Researcher: A tryptophan on the target lies against both the first and third helices of our 71-residue minibinder. That target is the 2'-5' RNA ligase of Cellulomonas hominis.

Its sequence is MAHTVLQLPVFDLEPFVRARLRAENPRLREPEGDTWCAHVALLDPFVDEADAGPELFQALARECARWDPLVLRLAEIRRLPGGPICLAPEPSDRLVAMTEAFAAAFPGHPAHGGAGDRAVPHVPLGHDVPDADLDLLRGWLPQTALVEDVHLVSWSQTEVRTIASFPLRGVAHP

The starting binder is GLKFDIKKEEDIPPLAAYVKQQLDEGVSPEEAVEFLKKQYEEVEDEKIRDFIQSFINFLEELAKYLKRRGR

Predicted structure:
Amino acid sequence: MAHTVLQLPVFDLEPFVRARLRAENPRLREPEGDTWCAHVALLDPFVDEADAGPELFQALARECARWDPLVLRLAEIRRLPGGPICLAPEPSDRLVAMTEAFAAAFPGHPAHGGAGDRAVPHVPLGHDVPDADLDLLRGWLPQTALVEDVHLVSWSQTEVRTIASFPLRGVAHP
Amino acid sequence: GLKFDIKKEEDIPPLAAYVKQQLDEGVSPEEAVEFLKKQYEEVEDEKIRDFIQSFINFLEELAKYLKRRGR
């Protein structure tokens, strides 16, 4: 079953995340073009793809334009409740504020699958991440990631595909 | 050429950091993979072998990533 996610791409982790996704999802086709699997979710799930039309895209572009590009520091590995492993990006307060703003602008679409009033920003790495992969990651961190876009992405068992991209422009409305 | 002596589990994080530094200085992911494959053949410790295999898998994805960026 496919669903969409509104997400911040974290390009610098893409090789690690793709290696993990392929290991855990052998039926997943190689993502094409401008698709980035490493991410921080803003709204997940978001709209049905059939409802992603020009008015939604214009609203997303307007909201995204209000935010500066982000510089994220990726250094801390965490285990979430229930067992998943993730990275904790910094600064967290800015990501929380952004998630809350998007949730308010697009009501009915929770951050992180409706896990409460306040999303904990994170980069998913998987449930059963082997110690070898964690050791690799520990030697590879810290990383600094520049995020200049928000992506609307379709996720299924066989495909990850970018539907649209929306620049972060930092345009304040007078 | 890449040179790193990996004998103990405590060498794993320094190996990762060493290869990262070599890539930053212009070593190709393919050259790093060949180095790690040779290390894999010489190492008997299962944890070190698992780490090397994970690193090879990562570097293969890194090669794809760099190609997508027009490298």

Modeller: That residue is the target's Trp140, which forms a hydrophobic surface with Leu136, Pro15 and Phe16, bordered by charged side chains. All structures and binding effects here are computed, and confirming them would take experiments.

Researcher: What happens with binder phenylalanine 55 to methionine and glutamate 61 to aspartate?

Modeller: Both sit in helix 3. Phe55 rests on target Leu136 and Trp140, while Glu61 lies against target Pro15, Arg18 and Ala19 and forms a salt bridge with Arg22. Computed binding goes down, so the starting design stays. The mutant has no reliable placement, leaving the cause uncertain.

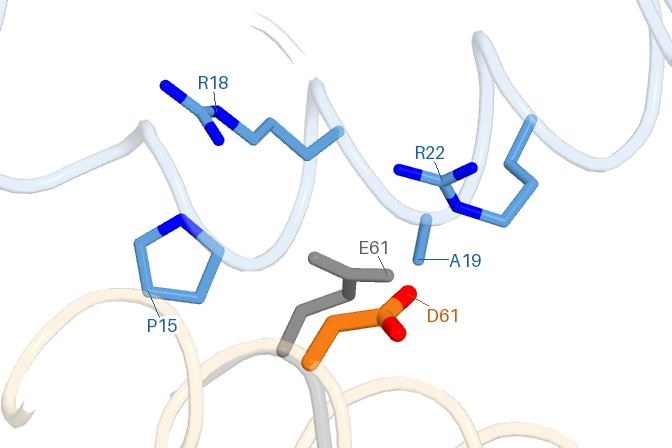
Binder glutamate 61 to aspartate, overlaid on the earlier pose, with the old side chain gray, the new one orange and target Pro15, Arg18, Ala19 and Arg22 blue. Only one of the repeated predictions is pictured each time, with dashes for its possible hydrogen bonds; only those that persist from model to model count as bonds in the text.

Researcher: And lysine 20 to proline with tyrosine 65 to phenylalanine?

Modeller: Lys20, in helix 1, touches target Trp140 and hydrogen-bonds to its backbone. Tyr65, in helix 3, meets target Glu14, Pro15 and Trp36. Computed binding holds about level, and neither replacement is kept. Pro20 touches Trp140 without the hydrogen bond, while Phe65 adds target Phe11. The tyrosine hydroxyl may be dispensable, though opposing effects could cancel.

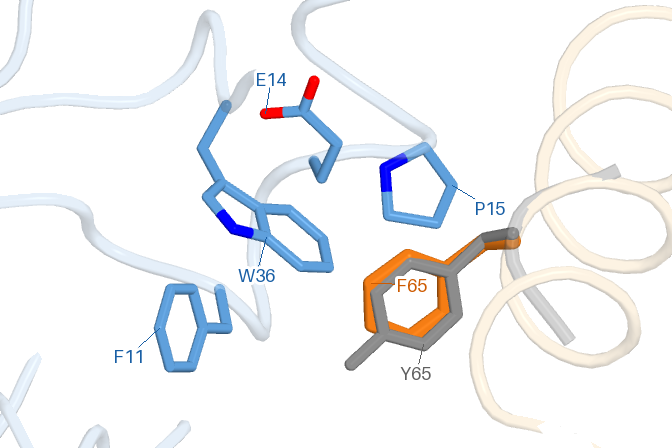
Binder tyrosine 65 to phenylalanine, with target Phe11, Glu14, Pro15 and Trp36.

Researcher: What about serine 54 to alanine with phenylalanine 58 to valine?

Modeller: In helix 3, Ser54 touches target Ala132 and hydrogen-bonds to Asp133, and Phe58 covers target Pro15, Phe16, Leu136 and Trp140. Computed binding goes up, making this the best design so far. Ala54 touches the same neighbours without the bond, Val58 gives up only Trp140, and binder Lys20 loses its bond to that residue's backbone. Smaller side chains may let the helix settle more comfortably, but neither earns separate credit.

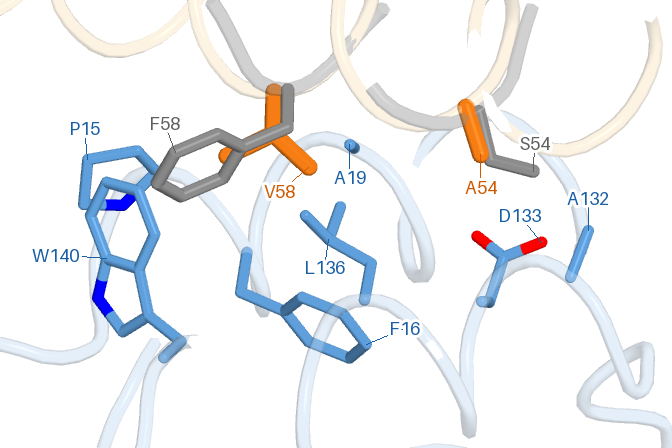
Binder phenylalanine 58 to valine and serine 54 to alanine, with target Pro15, Phe16, Ala132, Asp133, Leu136 and Trp140.

Researcher: On that new background, what do phenylalanine 55 to methionine and glutamate 61 to aspartate do?

Modeller: Beforehand, Phe55 still meets target Leu136 and Trp140, and Glu61 target Pro15, Arg18 and Ala19. Computed binding goes down sharply, and the pair is dropped. The binder sits differently, with Met55 on target Pro15 and Asp61 pairing with target Arg18 while touching Gly33 and Trp36. The ring, the longer acid or both probably help hold the original arrangement.

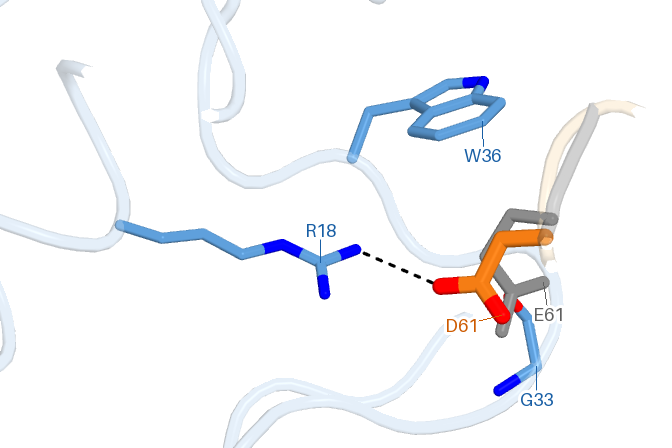
Binder glutamate 61 to aspartate, the old binder overlaid on the new pose, with target Arg18, Gly33 and Trp36.

Researcher: How about alanine 54 to leucine, phenylalanine 55 to tyrosine and arginine 69 to threonine?

Modeller: Ala54 contacts target Ala132 and Asp133, Phe55 target Leu136 and Trp140, and Arg69, late in helix 3, only grazes target Trp36. Computed binding goes down, so none is retained. Leu54 adds Leu136, Tyr55 hydrogen-bonds to Trp140, and Thr69 rests on Trp36. Binder Phe51 shifts from target Asp135 to Ala132, suggesting that extra bulk disturbs the fit.

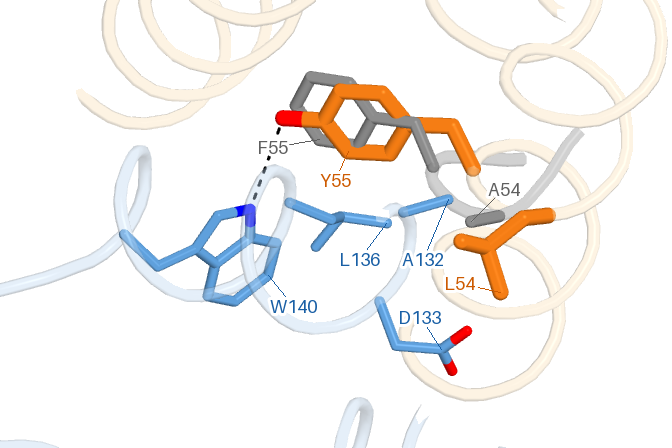
Binder alanine 54 to leucine and phenylalanine 55 to tyrosine, with target Ala132, Asp133, Leu136 and Trp140.

Researcher: What does leucine 23 to tyrosine do alone?

Modeller: Leu23, in helix 1, leans on target Trp140. With tyrosine, computed binding goes down, so leucine stays. Tyr23 touches the same residue, so the contacts offer no explanation. Perhaps the larger, more polar ring fits less well.

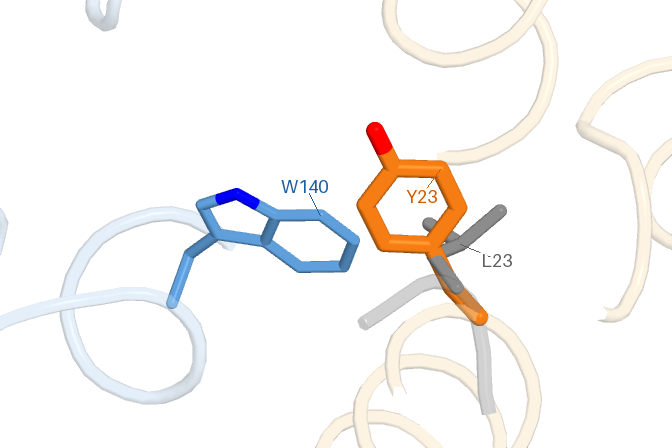
Binder leucine 23 to tyrosine, with target Trp140.

Researcher: And glutamate 41 to serine?

Modeller: Glu41 is in helix 2, without lasting target contact. Computed binding is essentially unchanged, and the replacement is left out. Ser41 also stays clear of the target, which probably explains the indifference.

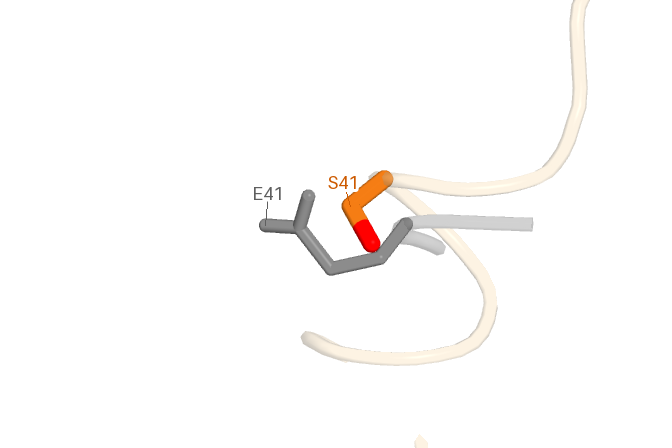
Binder glutamate 41 to serine, with no target residue near enough to draw.

Researcher: What about glutamate 10 to glycine, isoleucine 12 to methionine and glutamate 42 to lysine?

Modeller: Ile12, in helix 1, just brushes target Asp135 at this stage. Glu10 in that helix and Glu42 in helix 2 make no regular contact. Computed binding goes up, and all three enter the best design so far. Met12 lies against Asp135, while Gly10 and Lys42 remain off the interface. Methionine's reach may help, as may less negative charge near an acidic site, but these effects aren't separated.

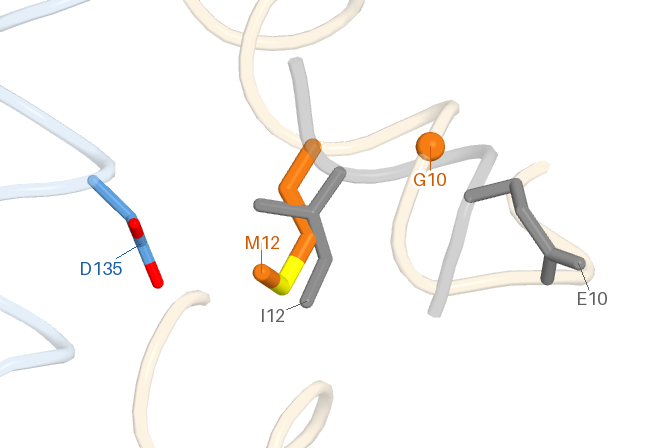
Binder isoleucine 12 to methionine and glutamate 10 to glycine, with target Asp135.

Researcher: How does phenylalanine 51 to isoleucine fare?

Modeller: Phe51, in helix 3, sits against target Asp135 and Leu136. Computed binding goes down a long way, so phenylalanine remains. Ile51 touches target Ala132 instead, and binder Met12 and Ala54 lose their contacts. A shorter, branched side chain apparently cannot seat this end of the interface as the ring does.

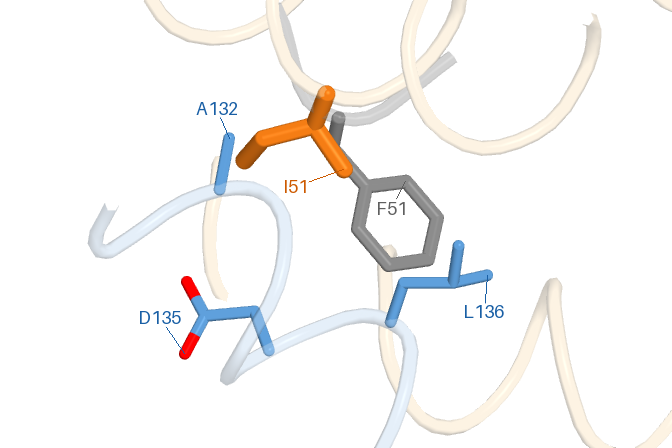
Binder phenylalanine 51 to isoleucine, with target Ala132, Asp135 and Leu136.

Researcher: And aspartate 45 to asparagine?

Modeller: Asp45 occupies a binder loop with no persistent target partner. Computed binding stays about the same, and aspartate is kept. Asn45 finds no partner either, so this charge seems to matter little.

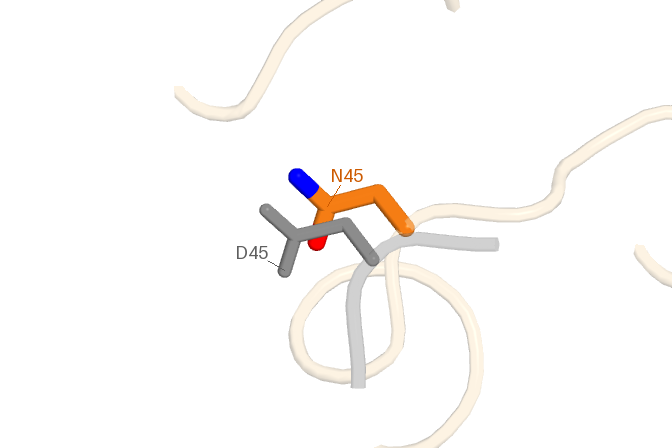
Binder aspartate 45 to asparagine, with no target residue close enough to show.

Researcher: What happens with tyrosine 65 to lysine?

Modeller: In the best design so far, Tyr65 rests on target Trp36. Computed binding goes down steeply, and the mutant is set aside. Its position on the target cannot be predicted with confidence. A flexible, charged chain is plausibly a poor substitute for a ring against tryptophan.

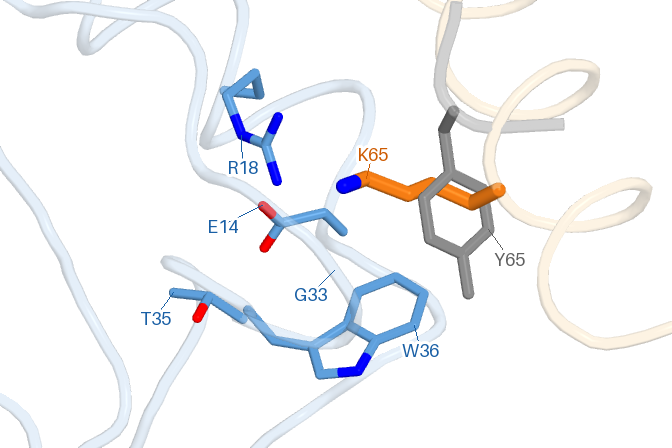
Binder tyrosine 65 to lysine, with target Glu14, Arg18, Gly33, Thr35 and Trp36.

Researcher: What about alanine 54 to serine with arginine 68 to glutamine?

Modeller: Ala54 touches target Ala132 and Asp133. Arg68, in helix 3, forms a salt bridge with target Glu30 but lies near the target's positive Arg18. Computed binding hardly moves, and neither is adopted. Ser54 regains its hydrogen bond to Asp133. Gln68 hydrogen-bonds to target Arg18 and the Pro31 backbone and touches Glu32 and Gly33, while binder Lys64 pairs with Glu30. This looks like an even exchange of polar contacts.

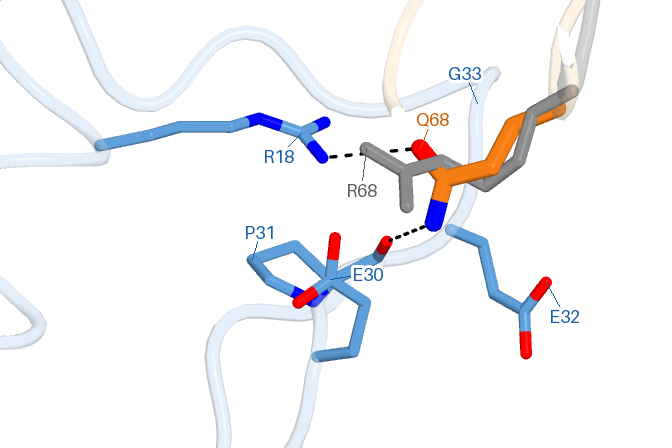
Binder arginine 68 to glutamine, with target Arg18, Glu30, Pro31, Glu32 and Gly33.

Researcher: And lysine 20 to arginine, glutamate 61 to alanine and lysine 64 to glutamine?

Modeller: Lys20 touches target Trp140. Glu61 pairs with target Arg22, which also lies near the binder's like-charged Lys64 in helix 3. For this mutant computed binding goes down, and nothing carries forward. Arg20 hydrogen-bonds to the backbone of target Gly139 and Trp140, Ala61 retains only target Pro15 and Ala19, and Gln64 touches target Glu30. The salt bridges from binder Glu61 and Arg68 vanish, which may outweigh the new bonds.

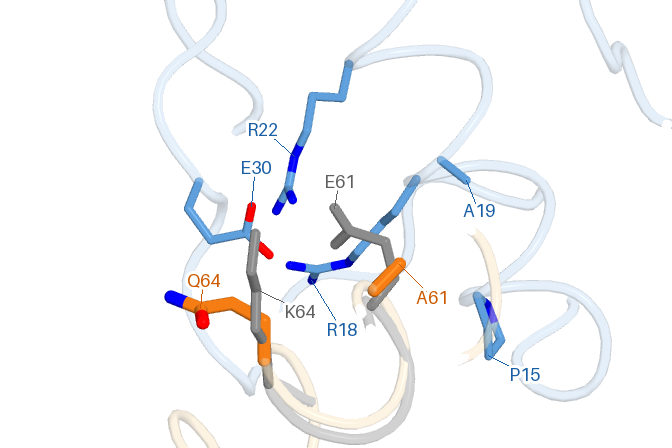
Binder glutamate 61 to alanine and lysine 64 to glutamine, with target Pro15, Arg18, Ala19, Arg22 and Glu30.

Researcher: How about phenylalanine 51 to threonine with leucine 62 to glutamine?

Modeller: Phe51 covers target Asp135 and Leu136, and Leu62, further along helix 3, meets target Pro15. Computed binding goes down heavily, so both originals stay. Thr51 touches target Ala132 instead, and Gln62 remains on Pro15. Losing the ring probably hurts, as it does with isoleucine, though a polar amide against proline could contribute.

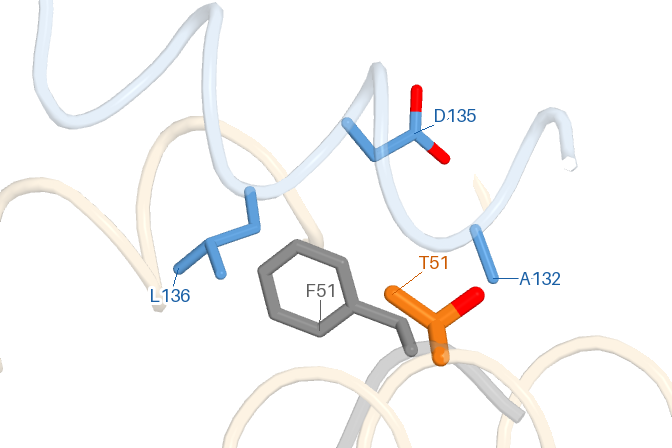
Binder phenylalanine 51 to threonine, with target Ala132, Asp135 and Leu136.

Researcher: What do alanine 54 to glutamate and phenylalanine 55 to tyrosine do?

Modeller: Ala54 adjoins target Ala132 and Asp133, and Phe55 target Leu136 and Trp140. Computed binding goes far down, and the pair is discarded. Tyr55 again hydrogen-bonds to Trp140, but Glu54 puts negative charge beside Asp133, and binder Met12 leaves target Asp135. Repulsion is a likely contributor, although tyrosine may share the blame.

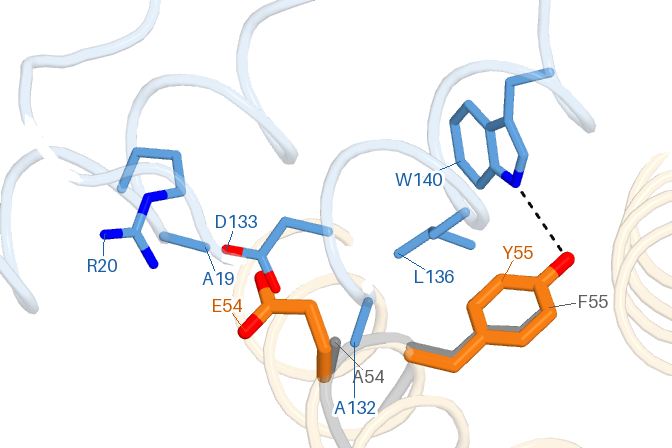
Binder alanine 54 to glutamate and phenylalanine 55 to tyrosine, with target Ala132, Asp133, Leu136 and Trp140.

Researcher: And aspartate 24 to alanine?

Modeller: Asp24, in helix 1, has no lasting target contact. Computed binding goes up greatly, and this becomes the best design so far. Ala24 makes no regular contact either, though distant binder Arg68 gains a hydrogen bond to the backbone of target Pro31. The contacts don't explain so large a gain. Alanine may stabilize the helix or remove an unfavorable charge.

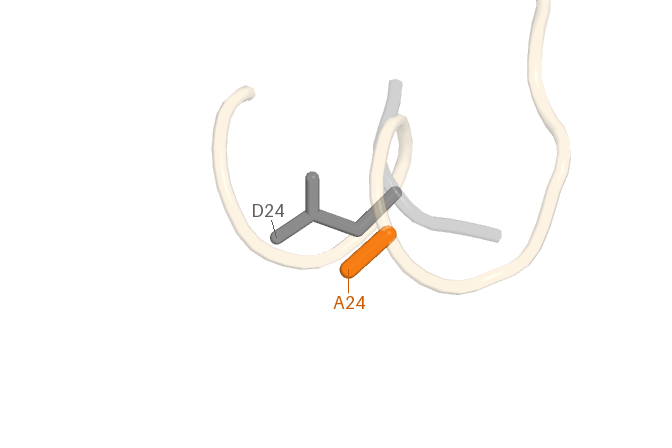
Binder aspartate 24 to alanine, with no target residue near enough to draw.

Researcher: What about phenylalanine 55 to valine with tyrosine 65 to tryptophan?

Modeller: Phe55 spans target Leu136 and Trp140, and Tyr65 meets target Trp36. Computed binding goes down by a wide margin, and neither is kept. Val55 reaches only Leu136, while Trp65 keeps Trp36 and adds target Glu14. Binder Leu23 also loses Trp140, although binder Ala16 and Val58 gain contact with it. Rearranged packing around Trp140 may be costly, but the bulkier Trp65 could be too.

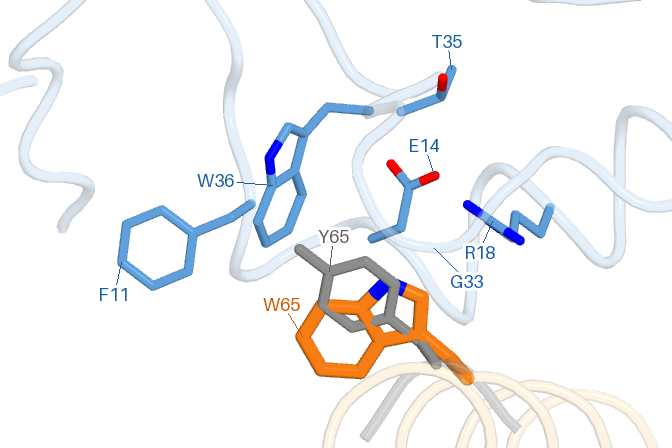
Binder tyrosine 65 to tryptophan, with target Phe11, Glu14, Arg18 and Trp36.

Researcher: Which design is best overall?

Modeller: The one combining glutamate 10 to glycine, isoleucine 12 to methionine, aspartate 24 to alanine, glutamate 42 to lysine, serine 54 to alanine and phenylalanine 58 to valine. Computed binding goes up greatly from the start, and the interface is predicted with confidence.

Its sequence is GLKFDIKKEGDMPPLAAYVKQQLAEGVSPEEAVEFLKKQYEKVEDEKIRDFIQAFINVLEELAKYLKRRGR

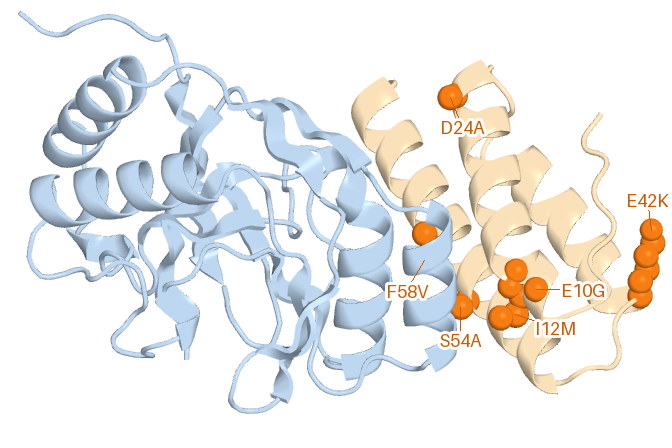
The whole final complex, with the target pale blue, the binder pale orange and side chains that differ from the start as orange spheres.

Researcher: What does this target want from a binder?

Modeller: The predictions favor a hydrophobic binder face, with Phe51 on target Asp135 and Leu136, Leu23 on target Trp140, and tyrosine or perhaps phenylalanine at 65 against target Trp36. Evidence from combined replacements also supports binder Phe55 across Leu136 and Trp140, a small residue at 54, compact Val58, Met12 reaching Asp135, and Glu61 pairing with target Arg22. Just off the interface, they strongly prefer alanine to aspartate at binder position 24.

They disfavor losing the binder's ring at 51, and placing lysine at 65 or tyrosine at 23. Less certainly, they argue against replacing Phe55, shortening Glu61, or putting a bulky or acidic residue at 54 beside the target's Asp133.